# Reshaping a minibinder against a Pseudomonas tail fiber assembly protein

Our target was a tail fiber assembly protein from Pseudomonas, possibly just one domain of it: MYFSVQTGGFYDPDMHGPFEPGNPACGIPSDAVEISREQWAELLAGNAAGQIITVKKGLPVLADPPPPTSDELMDQERRWRDGRLTQTDSVVTRHRDEQEDGAATTLTADQYSQLQAYRRALRAWPESGEFPLSQHRPPAPEWLSGLLA

The starting minibinder had 68 residues: SQEFLRGIVALYKQAEANPDEVDRDEVERVYERAKAEAESARQKQQVEDMYNAVRLNLLEGEKAKAAQ

Backbone model:
Amino acid sequence: MYFSVQTGGFYDPDMHGPFEPGNPACGIPSDAVEISREQWAELLAGNAAGQIITVKKGLPVLADPPPPTSDELMDQERRWRDGRLTQTDSVVTRHRDEQEDGAATTLTADQYSQLQAYRRALRAWPESGEFPLSQHRPPAPEWLSGLLA
Amino acid sequence: SQEFLRGIVALYKQAEANPDEVDRDEVERVYERAKAEAESARQKQQVEDMYNAVRLNLLEGEKAKAAQ
Repeated sequence: MYFSVQTGGFYDPDMHGPFEPGNPACGIPSDAVEISREQWAELLAGNAAGQIITVKKGLPVLADPPPPTSDELMDQERRWRDGRLTQTDSVVTRHRDEQEDGAATTLTADQYSQLQAYRRALRAWPESGEFPLSQHRPPAPEWLSGLLA
Repeated sequence: SQEFLRGIVALYKQAEANPDEVDRDEVERVYERAKAEAESARQKQQVEDMYNAVRLNLLEGEKAKAAQ
């Protein structure tokens, strides 16, 4: 098993061909260093558990991920908000179509009002004094999770 | 949060233990979903590393079967 600092990738000769540093046709980068299969498996298990693979003295090692920057947190919260609006779009459309058809609606009038209030809070989330603190996200109506599942 | 890796990590573990039971079409679908859910360059690299690990475990399973 090989690791390249240049590419950040792992390479196995059985998959990528033999390691031949200096051969431009080689499937393994010429800077690659050999690691054991046990080291590779440990690195992947740590990566799967939320650690990052970084380089120390030319070798891959596990490290805790850096905390997100303020800009990254703001972007994450905008994407979350947009996703919740998108996820609830179909519920709004269904209710309006049911009303227009004169059919029994899936939501009660009170539930629909709560949904619209929630969506207003979502649209205003980036302007909140608590943004981008995810623990202070606008609360969803309790019944909403049962409809989106 | 590592939720975007959940599916590909499950396939990695399955390919390690029982490579012959892994559906390669499912690997591709799960990989594409994980890649689409990854938001940062670092998260995208995590998905690629895990995908290659699944493929290596499947290759090792084929080699072991051929050696029988």

The site on the target combined a strand from Gly8 to Tyr11 with a helical surface bearing Met15, Arg37, Trp40, Leu44, Asn47 and Ala48. The binder faced it mainly with its third helix.

Nothing was tested at the bench: the structures and every effect on binding were predicted by a model. Each design was built on, and compared with, the best so far, which we'll call the template.

## The periphery

Let's begin with K63Y. In the binder's third helix, Lys63 had formed a salt bridge with target Asp14. The replacement was predicted to be neutral, so the template stayed. Tyrosine found no steady contact, which suggests the bridge was worth little.

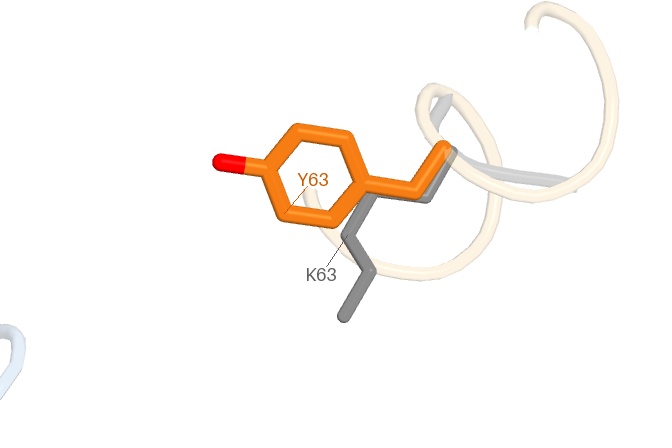
K63Y, with the old side chain in gray and the new in orange; target residues, blue in these close-ups, are too distant to appear here. Each close-up shows one of several predicted models, with close polar atoms joined by dashes; the text goes by what most predictions agree on, which may be fewer bonds.

Next came D20G, at a loop residue with no steady target contact. It was predicted to be harmless and was not kept. Glycine made no contact either, and the loop presumably tolerated its flexibility.

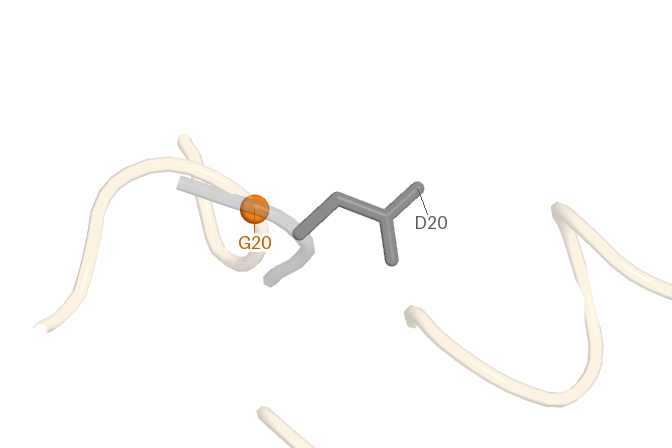
D20G, with no target residue near enough to draw.

## The third helix and the loop before it

Q46T shortened a glutamine that grazed target Asn47 and Gln51. The modelled interaction stayed about as strong, leaving the template unchanged. Threonine still brushed Asn47, so a smaller polar group seemed sufficient.

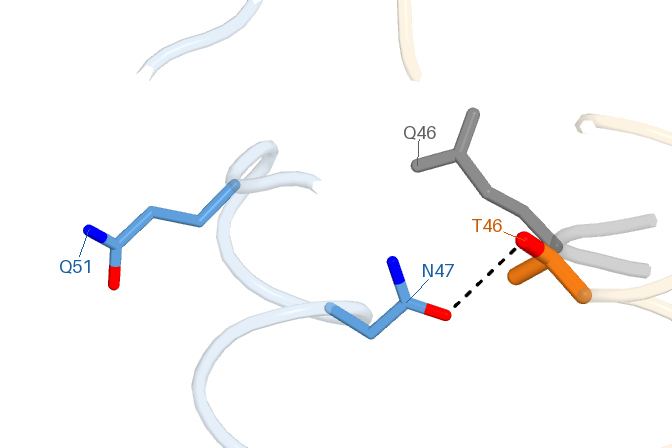
Q46T beside target Asn47 and Gln51.

Now consider E39N+R42K+A53K. Binder Glu39 had paired with target Arg79, Arg42 had skimmed Ile52, and Ala53 had rested against Trp40 and Leu44. Together, the replacements were predicted to weaken binding greatly, and no reliable pose emerged. A long, charged lysine against that hydrophobic pair is a plausible culprit, though it was not tested alone.

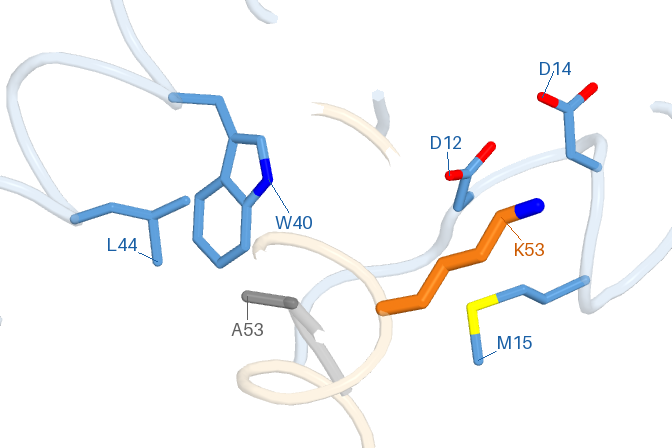
A53K among target Asp12, Asp14, Met15, Trp40 and Leu44.

Q46Y returned to the glutamine at the edge of target Asn47 and Gln51. This was predicted to be strongly deleterious. The model could not place the binder with confidence; perhaps a spot that accepted threonine had no room for an aromatic ring.

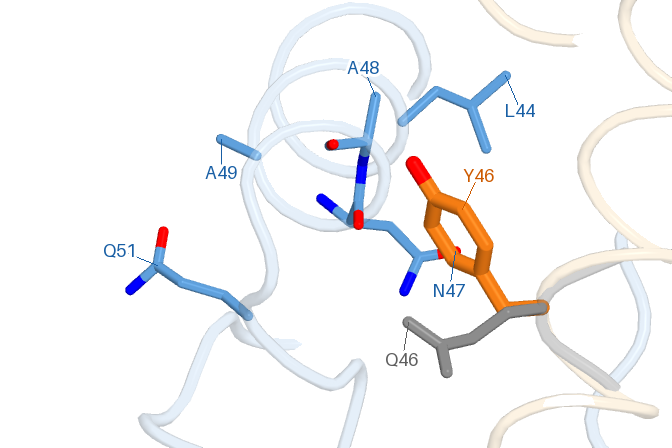
Q46Y laid onto the template's pose, near target Leu44, Asn47, Ala48, Ala49 and Gln51.

In R42E+M50V+A53E, the old arginine had lightly touched target Ile52, the methionine had lain on Leu44 and Ala48, and the alanine on Trp40 and Leu44. The modelled interaction got much weaker, with no trustworthy pose. Burying a carboxylate is costly, and valine has less reach than methionine and suits helices poorly, so either could have contributed.

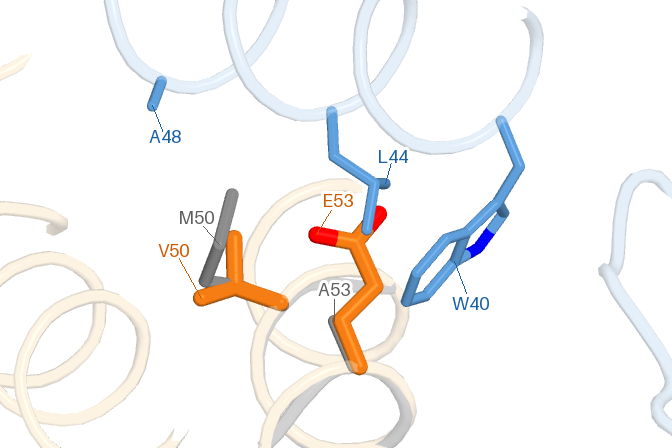
A53E and M50V laid onto the template's pose, facing target Trp40, Leu44 and Ala48.

E39K reversed the charge of the loop glutamate that paired with target Arg79. It was predicted to be beneficial, and this design became the template. Lys39 had no steady partner, but binder Gln2 gained a hydrogen bond to the backbone of target Gly50. The binder may have settled differently without the bridge, though the contacts don't establish why.

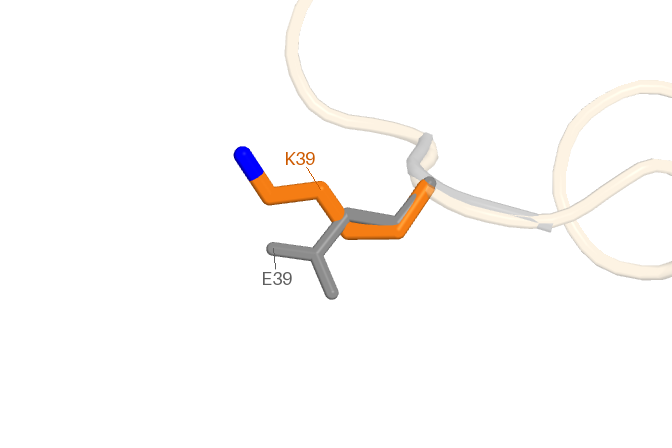
E39K, with no target residue within drawing distance.

## Around target Asn47, Trp40 and the strand

Q2A removed the binder amide that hydrogen-bonded to the backbone of target Gly50 and Gln51. The replacement was predicted to diminish binding. Alanine made no lasting contact, and since a methyl group cannot hydrogen-bond, the glutamine had probably helped tether the binder's N-terminus.

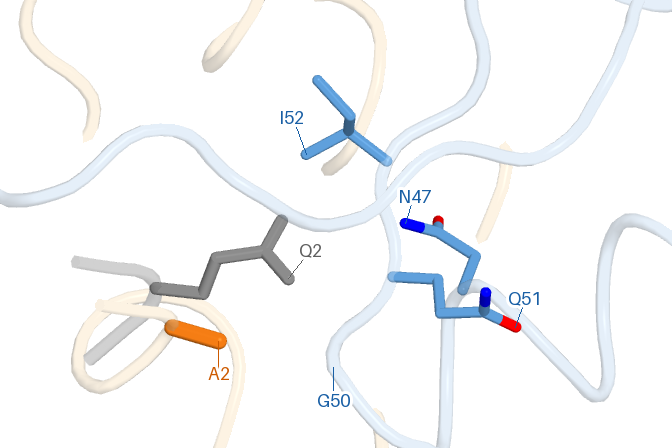
Q2A near target Asn47, Gly50, Gln51 and Ile52.

With Q46L, a hydrocarbon took the place of the amide grazing target Asn47. Binding was predicted to weaken sharply, and the pose became uncertain. Leucine is close to glutamine in size, so bulk alone seems an unlikely explanation. Taken with threonine and tyrosine, it suggested a preference for modest, polar side chains.

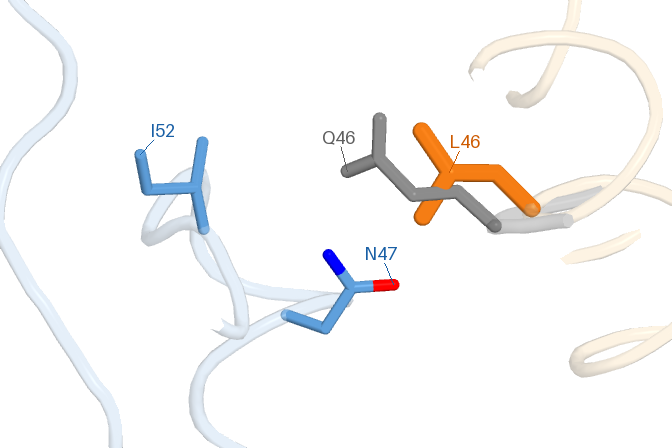
Q46L beside target Asn47 and Ile52.

Then came A53L+R55K+K63R. Binder Ala53 had sat on target Trp40 and Leu44, Arg55 on Met15, and Lys63 had bridged to Asp14. The combination was predicted to be very harmful and gave no dependable pose. Two replacements kept their charge, so suspicion falls on leucine: position 53 may be too tight even for a larger hydrophobic group.

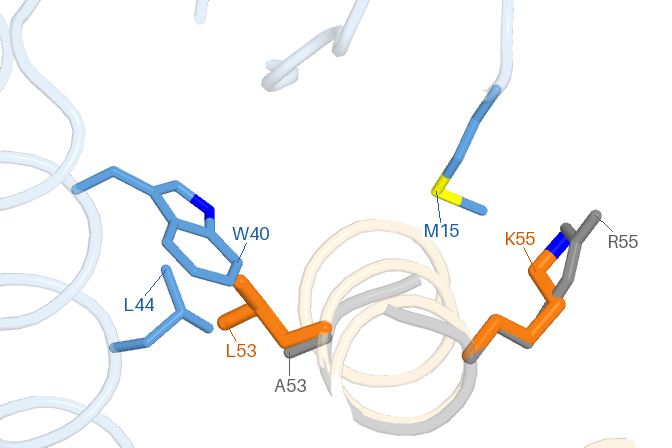
A53L and R55K laid onto the template's pose, with target Met15, Trp40 and Leu44.

G7P+D49N+N57V altered two binder residues without steady contacts, Gly7 and Asn57, along with Asp49, which leaned on target Phe10 and hydrogen-bonded to its backbone. The design was predicted to boost binding greatly and took over as the template.

Asn49 now hydrogen-bonded to the backbone of both Gly8 and Phe10, and lay against Gly9 and Phe10. Unlike aspartate, asparagine can donate as well as accept hydrogen bonds, which suits a strand's edge. Pro7 made no steady contact, and Val57 only brushed target Arg37. Elsewhere, binder Tyr12 met target Leu44, Gln46 bonded to Asn47, and Gln2 switched its bond to Asn47's backbone, while Val9 and Met50 left Ala48. Asn49 offers the most visible explanation, but the replacements share the credit.

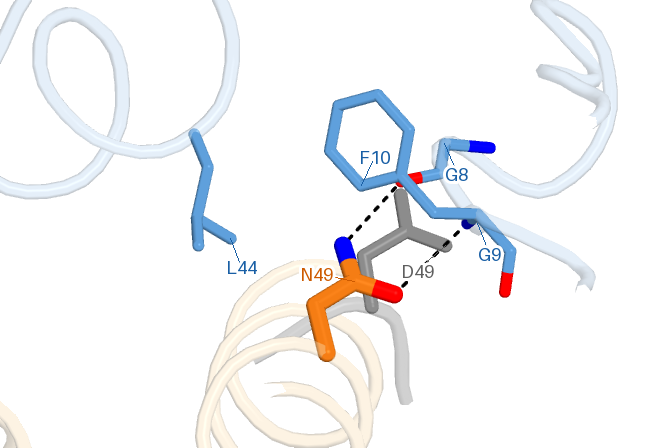
D49N with target Gly8, Gly9, Phe10 and Leu44.

## The flanks of the hydrophobic patch

Take Y12R+R42F+E60M. Binder Tyr12 had covered target Leu44, Arg42 had skimmed Val5 through Gly8, and Glu60 had formed a salt bridge with Arg37. These replacements were predicted to be deleterious. Arg12 merely grazed Leu44 and its neighbors, Phe42 grazed Ile53, and Met60 grazed Arg37. Losing the aromatic packing, the charge pair or both probably mattered.

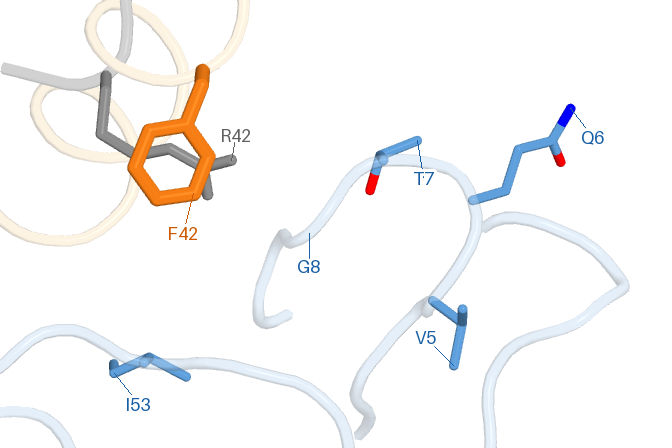
R42F near target Val5, Gln6, Thr7, Gly8 and Ile53.

Y12E changed only that first-helix tyrosine on target Leu44. The modelled interaction got weaker. Glutamate held no steady contact, the pose shifted, and binder Met50 also came off Leu44. As with arginine, a charged group seemed a poor substitute for a ring against leucine.

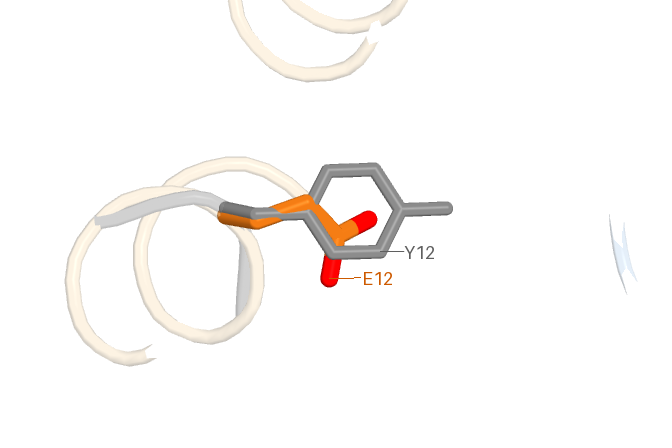
Y12E, with no target residue close enough to show.

## The strand edge and the Met15 side

N49L+M50F+N52M replaced the asparagine bonded to the target strand, the methionine on target Leu44 and the asparagine on target Met15. The set was predicted to diminish binding severely. In a shifted pose, all three new residues packed widely: Leu49 reached Trp40 and Leu44, Phe50 reached Asn47 and Ala48, and Met52 reached Tyr11 and Trp40. But position 49's backbone bonds were gone, and binder Gln45 had left Gly8 and Gly9. Extra hydrophobic contact apparently could not compensate.

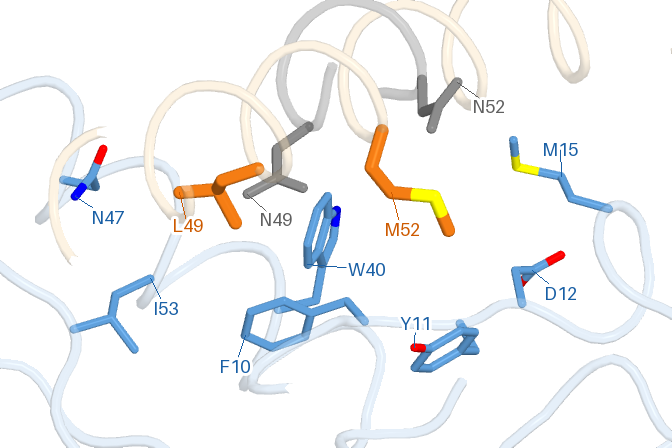
N49L and N52M among target Phe10, Tyr11, Asp12, Met15, Trp40, Asn47 and Ile53.

In I8L+Q46R+N49Q, binder Ile8 had lacked a steady partner, Gln46 had bonded to target Asn47, and Asn49 had gripped the Gly8 and Phe10 backbone. The result was predicted to be highly deleterious. The binder moved; Leu8 remained unengaged, Arg46 just reached Gly50, and Gln49 kept only the Gly8 bond. Glutamine's extra methylene may have misplaced the amide, although the lost Asn47 bond could matter too.

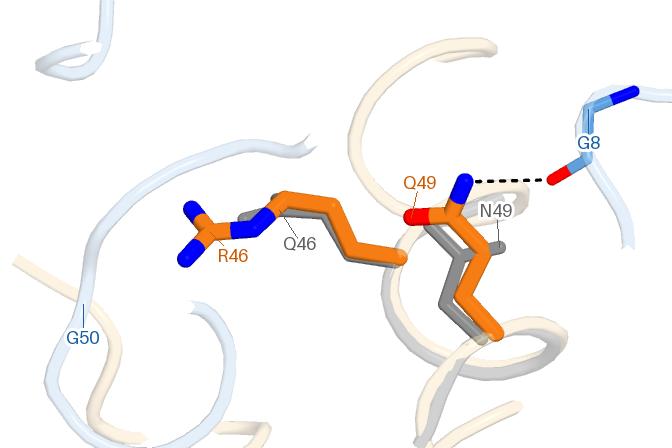
N49Q and Q46R near target Gly8 and Gly50.

R55Q took the charge off an arginine that by now only skimmed target Met15. Its predicted effect was neutral, and the template stood. Glutamine made the same faint contact, so the charge seemed unimportant.

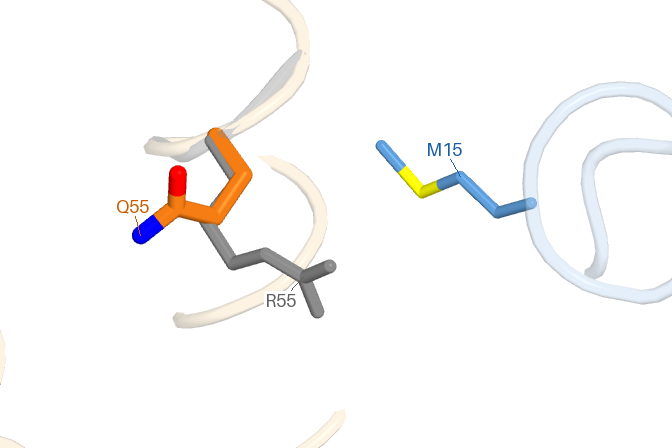
R55Q beside target Met15.

## The N-terminus and the central contacts

Q2D+N49L+A53G changed the glutamine bonded to target Asn47's backbone, the asparagine on the strand, and the alanine on target Trp40 and Leu44. The modelled interaction became far weaker. The pose shifted, Asp2 had no steady partner, Leu49 packed without hydrogen-bonding, and Gly53 scarcely reached the hydrophobic pair. Each lost something plausibly useful, so the blame cannot be divided.

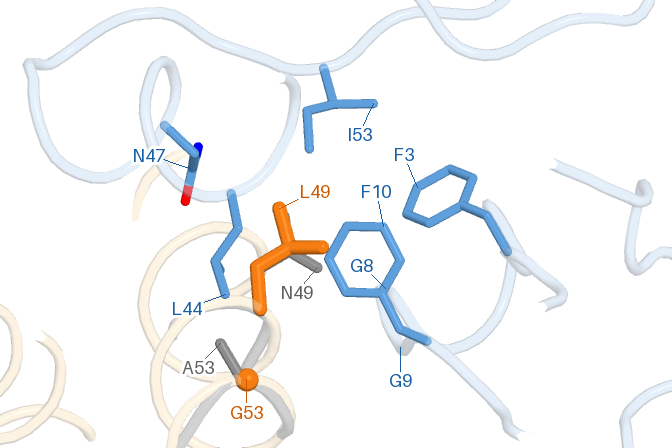
N49L and A53G with target Phe3, Gly8, Gly9, Phe10, Leu44, Asn47 and Ile53.

L5E put a charge on a first-helix position where leucine had lightly touched target Ala48. It was predicted to be harmful. Glutamate made no steady contact, and binder Gln2 and Gln46 both lost their bonds to target Asn47. Leucine may have helped position those neighbors despite touching so little itself.

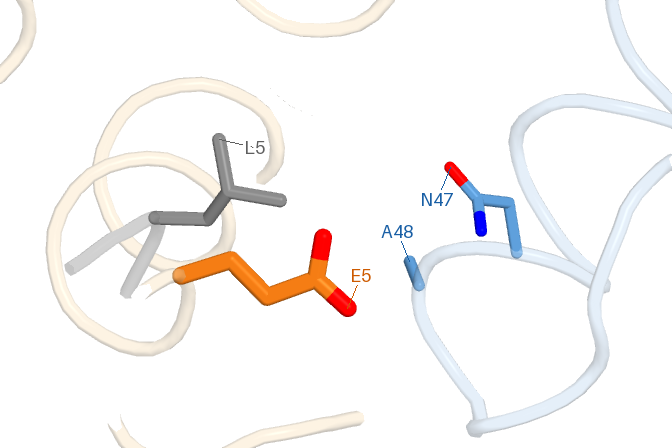
L5E near target Asn47 and Ala48.

## What this target asks of a binder

The best design carried G7P+E39K+D49N+N57V. It was predicted to bind far more strongly than the start, with a confidently modelled interface.

Its sequence was: SQEFLRPIVALYKQAEANPDEVDRDEVERVYERAKAEAKSARQKQQVENMYNAVRLVLLEGEKAKAAQ

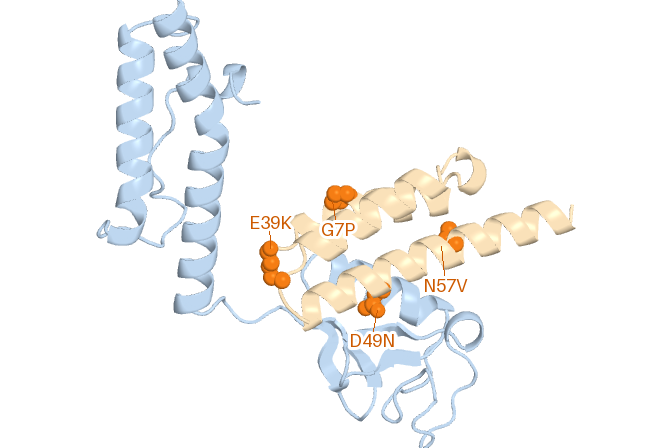
The final complex, with the target in pale blue, the binder in pale orange and the replaced side chains as orange spheres.

So what did the predictions favor? Along the target's Gly8 to Phe10 strand, they favored a short amide, binder Asn49, bonded to the backbone, with Gln45 packed alongside. Over target Trp40 and Leu44, they favored a small Ala53 surrounded by Tyr12, Met50 and Leu56. Around target Asn47, they favored hydrogen-bonding side chains at binder positions 2 and 46, with Leu5 nearby. Binder Asn52 on target Met15 and Glu60 opposite Arg37 completed the interface, though neither was tested alone.

The predictions argued against glutamate at binder positions 5 and 12, and against leucine or tyrosine at 46. Every design that replaced Ala53 or Asn49 fared much worse, although always with other replacements present. Finally, a salt bridge was no guarantee of predicted strength: the one at position 63 was dispensable, and position 39 did better as a lysine without one.